Target, an antibiotic biosynthesis monooxygenase from Actinomycetes (possibly a single domain of it): MSGEVRVLVHHHAEEPEEIRRAYHEVSSALAGVPGMLGNELLESVAGRPGFVVLSRWRDLRSFLAWEQGAEHRRSTAPLRPYQDRDLPVPYAIYQVSAAY

Starting nanobody (VHH): QVQLVESGGGSVQAGGSLRLSCAASGYIDSAYNMGWFRQAPGKEREGVAALRRIDGGTYYADSVKGRFTVSLDNAKNTVYLQMNSLKPEDTALYYCAARFELGADPLDPDEYNYWGQGTQVTVSA

Structure prediction before any mutation:
Amino acid sequence: MSGEVRVLVHHHAEEPEEIRRAYHEVSSALAGVPGMLGNELLESVAGRPGFVVLSRWRDLRSFLAWEQGAEHRRSTAPLRPYQDRDLPVPYAIYQVSAAY
Amino acid sequence: QVQLVESGGGSVQAGGSLRLSCAASGYIDSAYNMGWFRQAPGKEREGVAALRRIDGGTYYADSVKGRFTVSLDNAKNTVYLQMNSLKPEDTALYYCAARFELGADPLDPDEYNYWGQGTQVTVSA
């Protein structure tokens, strides 16, 4: 648990189903990524409209190694057009500090 | 609000060295990548070198590997490009840029949101 990382990336589209399809396409290609513990598509129910893709990682190093790799660019391409460019910063990276 | 100001360009003979600086201000600490790009007359803008801020990871175009080094001084919010063994083909207007998105090619200029005005580098034979 200690040292686990959560990566949140905001997405938006005029047609939400485009994001759902892109998410499933990307996630089906992510099997076996070293250090990835899982990912989720979160749909907003209040606050800013849109979606967050939340990925969970064993540690920061695992995420950064994957993000730097060519496989990452290819496999995430279906979602990349939908990153929420109306936000000044569409991503956040957190390290788990405590959990119950 | 992000501002990027390049400096350090100039003229050198082939084989020489230059160091470019990019002073960044605003909420640049949230940028995911910072990079150097160049455009020669009559050519498209191309990626030269880029840096991932969170861990200092670096990326280089094949044409500059082993000759150019990108680095970051976090305390000054300044990105540097050390250019050694310069060739006439390196002659171009050099730009600093910042990207706030994840998952894109760090050397693709179309993926960068903020740009400086550029600094000219001229390498004579």

The site on the target spans a helical surface from L60 to R80, a loop from Q83 to P90, and the strand residues V9, Y91 and I93. The nanobody's CDR1 starts against target E67, P88, V89 and Y91, its CDR2 lies around target L64, and its CDR3 reaches target R80 and the following loop. Residues are numbered sequentially along each chain, without an antibody numbering scheme. All structures and binding outcomes here come from computation, not measurement. Each mutant is made from, and compared with, the best design so far, called the parent.

Y32D+D105L replaces a CDR1 tyrosine that hydrogen-bonds to target E67 and rests against Y91, and a CDR3 aspartate that grazes target R73. The mutant ranks far lower, with no reliable binding pose. Losing the ring and placing an acid near target E67 is a plausible cause, though the mutations are not separated.

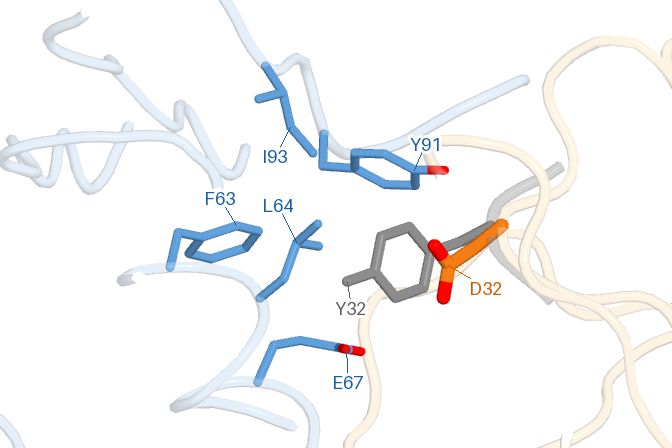
Y32D beside target E67 and Y91, with the old side chain gray, the new one orange and target residues blue. In every panel, a dashed line is a polar contact in that particular model; the discussion ignores those that don't recur across predictions.

R52F+D55Y alters two CDR2 residues that lie against target L64; R52 also hydrogen-bonds to the L64 backbone and forms a salt bridge with target E67. The pair is predicted to be very harmful, and the complex is poorly defined. Phenylalanine can supply neither polar interaction, which may explain the drop.

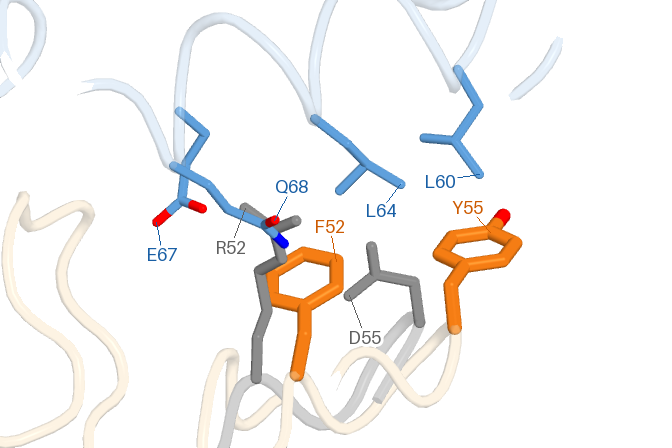
R52F+D55Y near target L60, L64, E67 and Q68.

In F100H+L102T+G103Q, the original CDR3 side chains meet target V89 (F100) and Y91 (L102), while the backbones of L102 and G103 bond to target Q83 and R80. The ranking falls sharply. With no dependable pose, the loss cannot be assigned to one mutation.

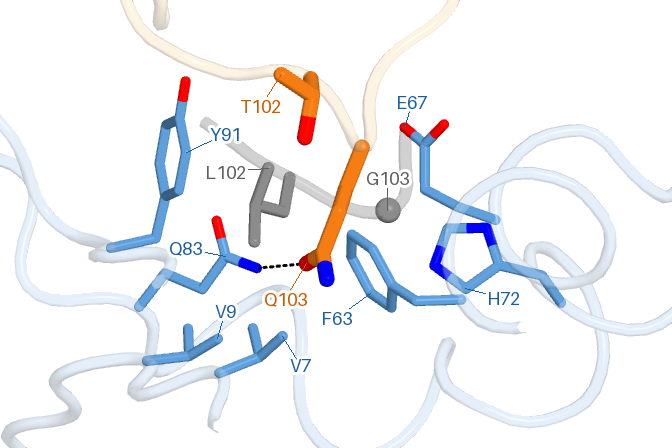
L102T+G103Q among target V9, F63, H72, Q83 and Y91.

S30V+R52I+E101Y changes a serine that touches target V89 and bonds through its backbone to Y91, along with the salt-bridge partners of target E67 and R85. It is expected to hurt, and its placement is uncertain. Removing both charge pairs may contribute.

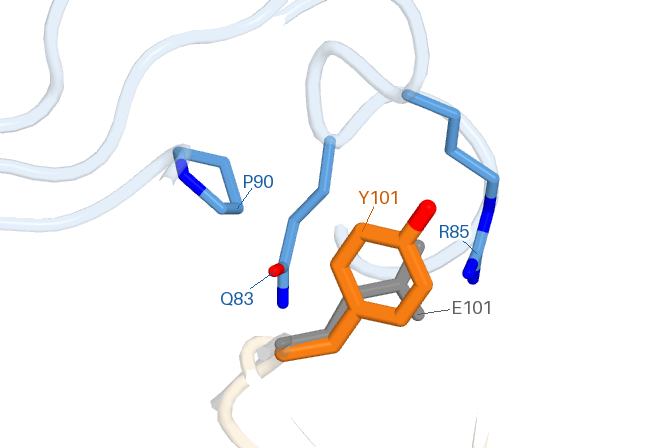
E101Y next to target Q83, R85 and P90.

Y32N+L102T+D105Q replaces both side chains that rest on target Y91, plus the aspartate near target R73. This mutant ranks far lower and cannot be placed reliably, possibly because smaller polar residues cover target Y91 poorly.

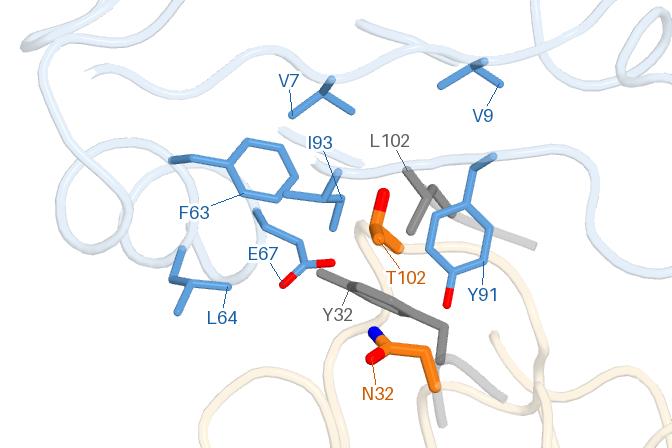
Y32N+L102T around target F63, E67 and Y91.

E101R+G103H reverses the charge paired with target R85 and adds a side chain to the glycine whose backbone bonds to target R80. The mutant ranks higher and becomes the parent. H103 keeps that backbone bond, nestles against target F63, W66, H72 and T76, and hydrogen-bonds to H72. R101 puts a positive charge near target R85, so the histidine's fit among aromatic residues seems the likelier source of the gain, although neither mutation is tested alone.

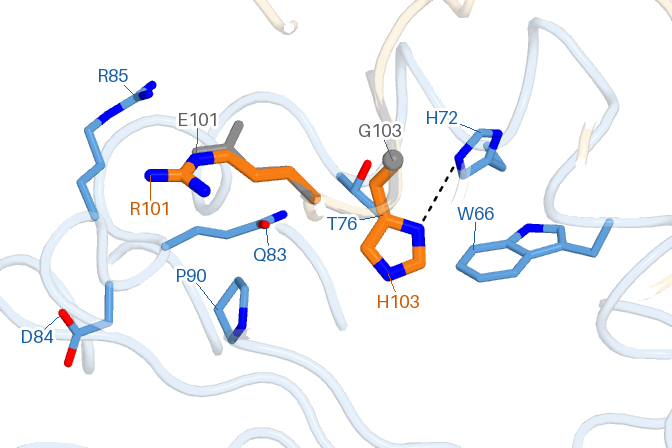
E101R+G103H with target W66, H72, T76 and R85.

L102A shortens the leucine lying on target Y91 and is predicted to be harmful. Alanine retains the backbone bond to target Q83 but no longer reaches Y91, which probably costs useful nonpolar contact. Elsewhere, binder Y27 leaves target V89, while R52 gains a hydrogen bond to target Q68.

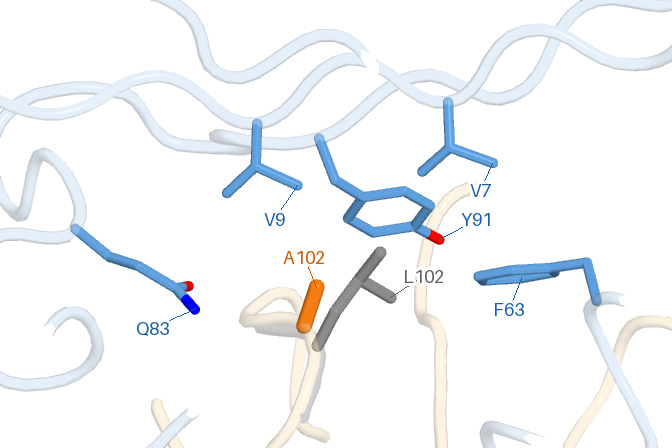
L102A facing target V9, Q83 and Y91.

S30A+R52Q+D55N trims the serine at target V89 and neutralizes two residues on target L64, including the partner of target E67. The mutant ranks far below the parent, without a credible pose. Loss of R52 is again a suspect, since glutamine can hydrogen-bond but cannot form a salt bridge.

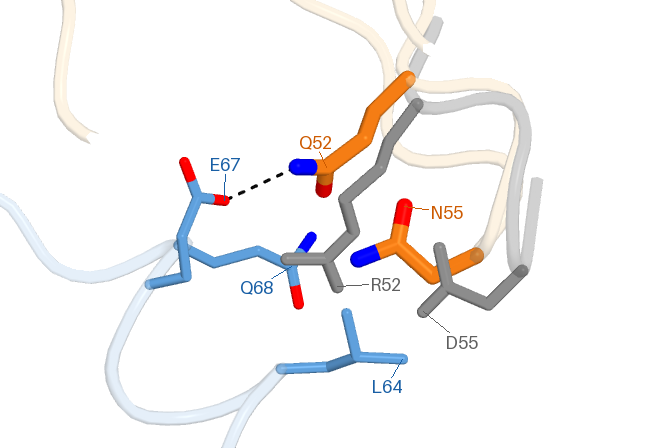
R52Q+D55N beside target L64, E67 and Q68.

D105G removes the side chain that brushes target R73. It is predicted to be harmless but brings no gain, so the parent keeps D105. Glycine's contact is equally marginal, suggesting that the acid contributes little.

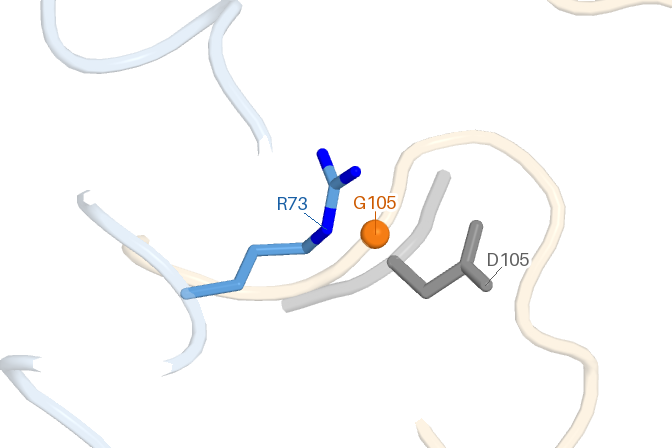
D105G near target R73.

S30D+R52E+D105Y alters the residues at target V89, E67 and R73, respectively. The combination is expected to hurt badly, and no trustworthy pose emerges. In the parent's arrangement, E52 would face target E67, probably turning attraction into repulsion.

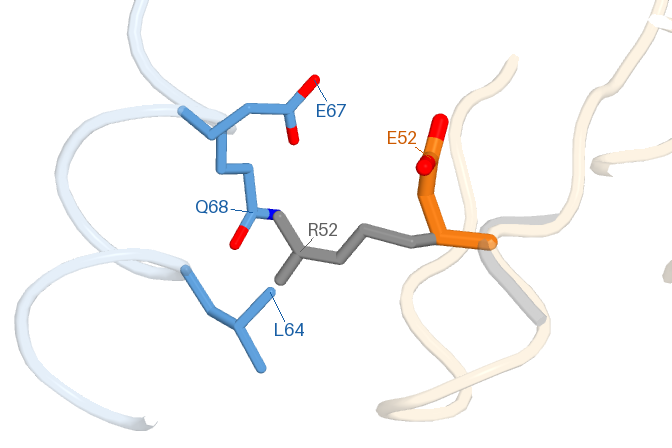
R52E laid onto the parent's pose, with target L64, E67 and Q68.

F100E exchanges the ring on target V89 for an acid, and the mutant ranks lower. Glutamate only skims target P88, P90 and Y91, and binder Y27, I54 and R99 lose their respective contacts with target V89, L60 and E67. A charge appears ill suited to this largely nonpolar stretch.

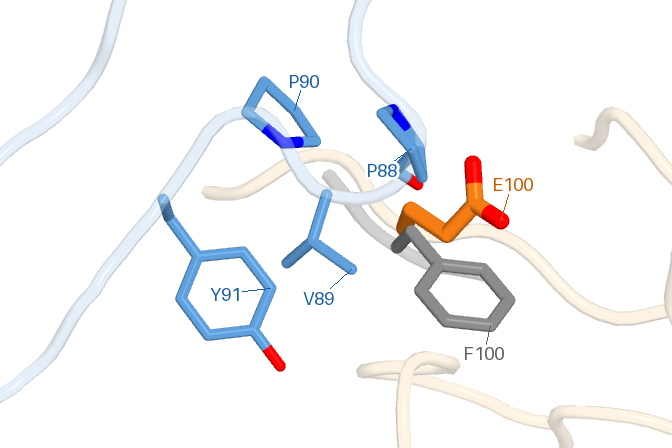
F100E against target P88, V89, P90 and Y91.

Y32W enlarges the aromatic residue that contacts target E67 and Y91. The ranking is essentially unchanged, and the parent stays. Tryptophan preserves those contacts, including the hydrogen bond, and adds target F63, L64 and I93. Binder I54 loses touch with target L60, which may offset the broader coverage.

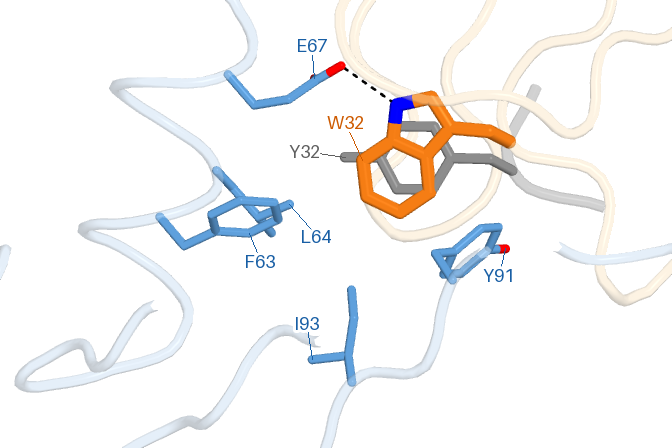
Y32W among target F63, L64, E67, Y91 and I93.

A104G removes a methyl group from a residue in glancing contact with target H72, R73 and R80. It is predicted to be helpful and is carried forward. Glycine touches them just as lightly, but L102 now reaches target V9, H103 gains a backbone bond to target H72, and R52 bonds to target Q68, while R99 loses its salt bridge to target E67. Less bulk or more backbone freedom may let CDR3 settle better.

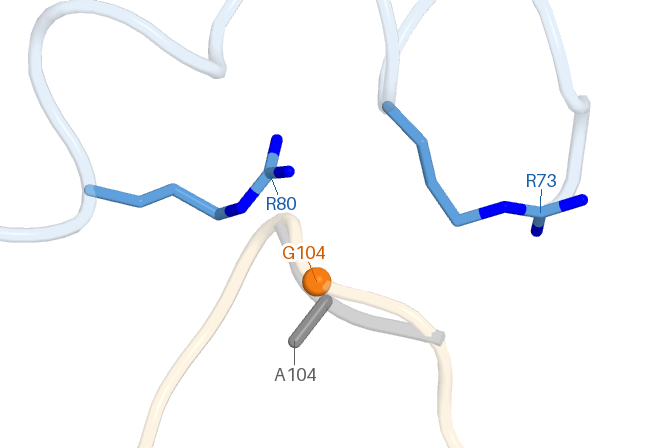
A104G beside target R73 and R80.

Y27L+Y59G+F100W changes three aromatic residues: Y27 on target P88 and V89, Y59 on target Q68, and F100 on target V89. The mutant ranks much lower. W100 covers target V89 and P90, but L27 hardly reaches P88, G59 makes no lasting contact, and L102 withdraws from target V9. The lost tyrosine contacts may matter most, though a cost from tryptophan cannot be excluded.

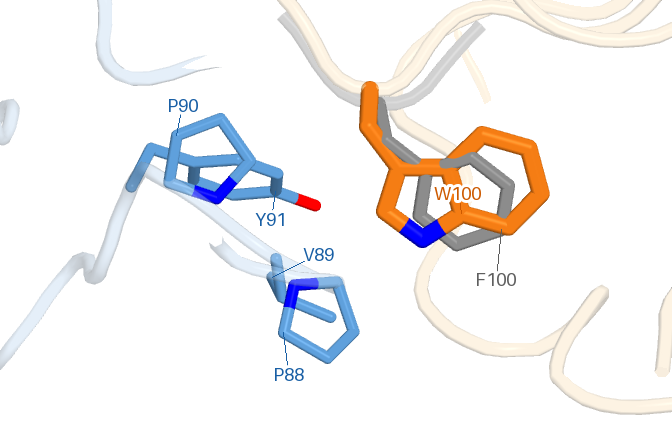
F100W over target P88, V89, P90 and Y91.

Y27N+G104D replaces the same CDR1 tyrosine and the glycine near target R80. It is predicted to be strongly harmful. D104 forms a salt bridge with target R80, yet N27 has no stable contact, L102 loses target V9, and H103 loses backbone bonds to target H72 and T76. The new charge pair apparently cannot repay these losses.

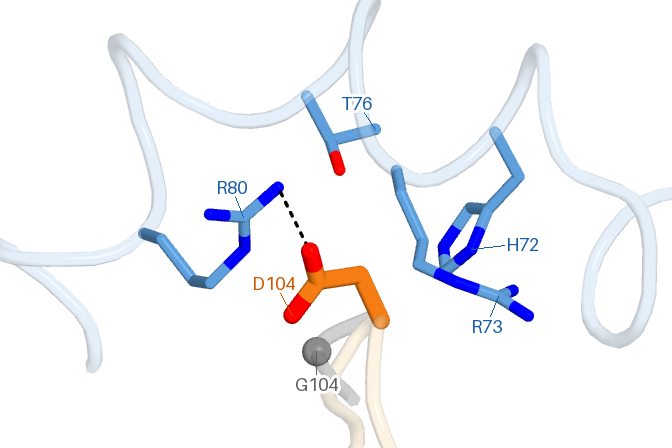
G104D with target H72, R73, T76 and R80.

Y32W+Y59E+L102P changes the tyrosine on target E67 and Y91, the tyrosine on target Q68, and the leucine on target V9 and Y91. It ranks higher, and all three mutations enter the parent. W32 again adds target F63, L64 and I93, E59 forms a salt bridge with target R73, and P102 keeps target Y91 and the backbone bond to Q83. Binder T58 gains a backbone bond to target Q68 and R101 settles on target Q83 and P90, while H103 loses its backbone bond to target T76 and D105 its contact with R73. Because Y32W alone was neutral in an earlier parent, the salt bridge or a proline-stiffened CDR3 may be responsible, but the shares are unresolved.

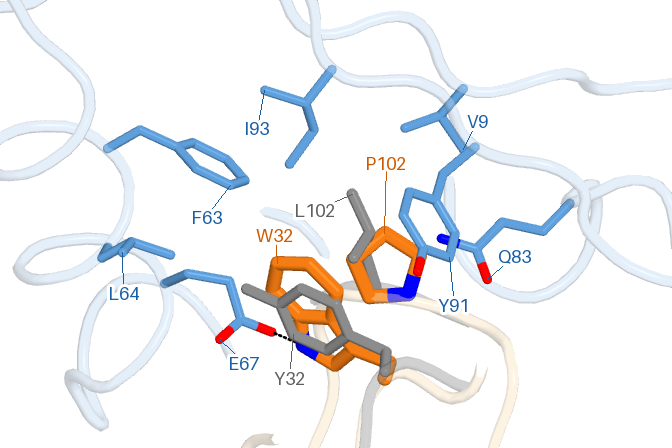
Y32W+L102P among target F63, E67, Q83, Y91 and I93.

I54F places a ring where isoleucine meets target L60 and L64. It is expected to hurt severely. Phenylalanine touches the same leucines, so the contacts do not explain the result; a poorer fit of the larger side chain is one possibility.

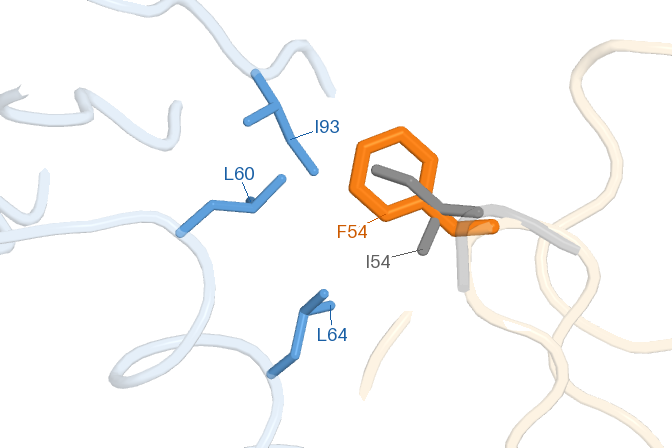
I54F next to target L60, L64 and I93.

G104V puts a branched side chain on the glycine that skirts target H72, R73 and R80. The mutant ranks far lower. Valine lies against target R80, and binder H103 loses its own contact there. As with alanine and aspartate, a side chain at 104 seems to interfere with the seating of the neighboring histidine.

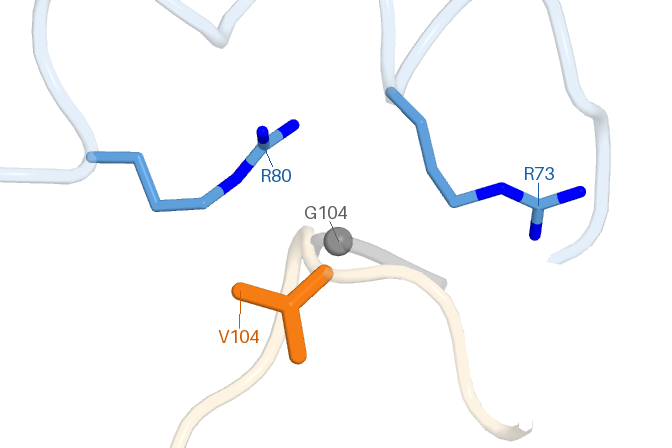
G104V near target R73 and R80.

The best design carries Y32W+Y59E+E101R+L102P+G103H+A104G: QVQLVESGGGSVQAGGSLRLSCAASGYIDSAWNMGWFRQAPGKEREGVAALRRIDGGTEYADSVKGRFTVSLDNAKNTVYLQMNSLKPEDTALYYCAARFRPHGDPLDPDEYNYWGQGTQVTVSA

It ranks far above the starting nanobody, and its interface is predicted with moderate confidence.

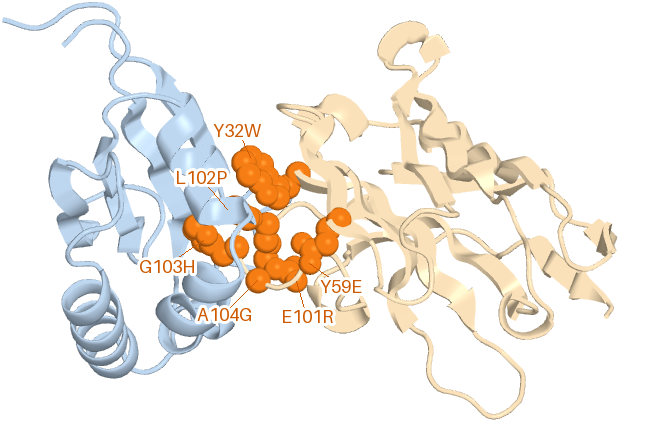
The final complex, with the target pale blue, the binder pale orange and side chains that differ from the start as orange spheres.

The predictions favor a binder that covers this target's nonpolar patches while pairing with the charges beside them. In CDR1, that means tyrosine or tryptophan at 32, lying on target Y91 and hydrogen-bonding to E67, and probably tyrosine at 27 against target P88. In CDR2, they favor arginine at 52 for target E67 and isoleucine at 54 for target L60 and L64, and they accommodate glutamate at 59 opposite target R73. In CDR3, they favor phenylalanine at 100 on target V89, leucine or proline at 102 on target Y91, histidine at 103 among target F63, W66 and H72, and glycine at 104. The starting salt bridge at 101 and the side chain at 105 appear dispensable.

Single mutations argue against phenylalanine at 54, glutamate at 100, alanine at 102 and added bulk at 104. Replacing R52, or putting a small polar residue at 32, always accompanies a lower ranking, though only in combined mutants. A new contact is not sufficient for better predicted binding, particularly when neighboring residues lose theirs.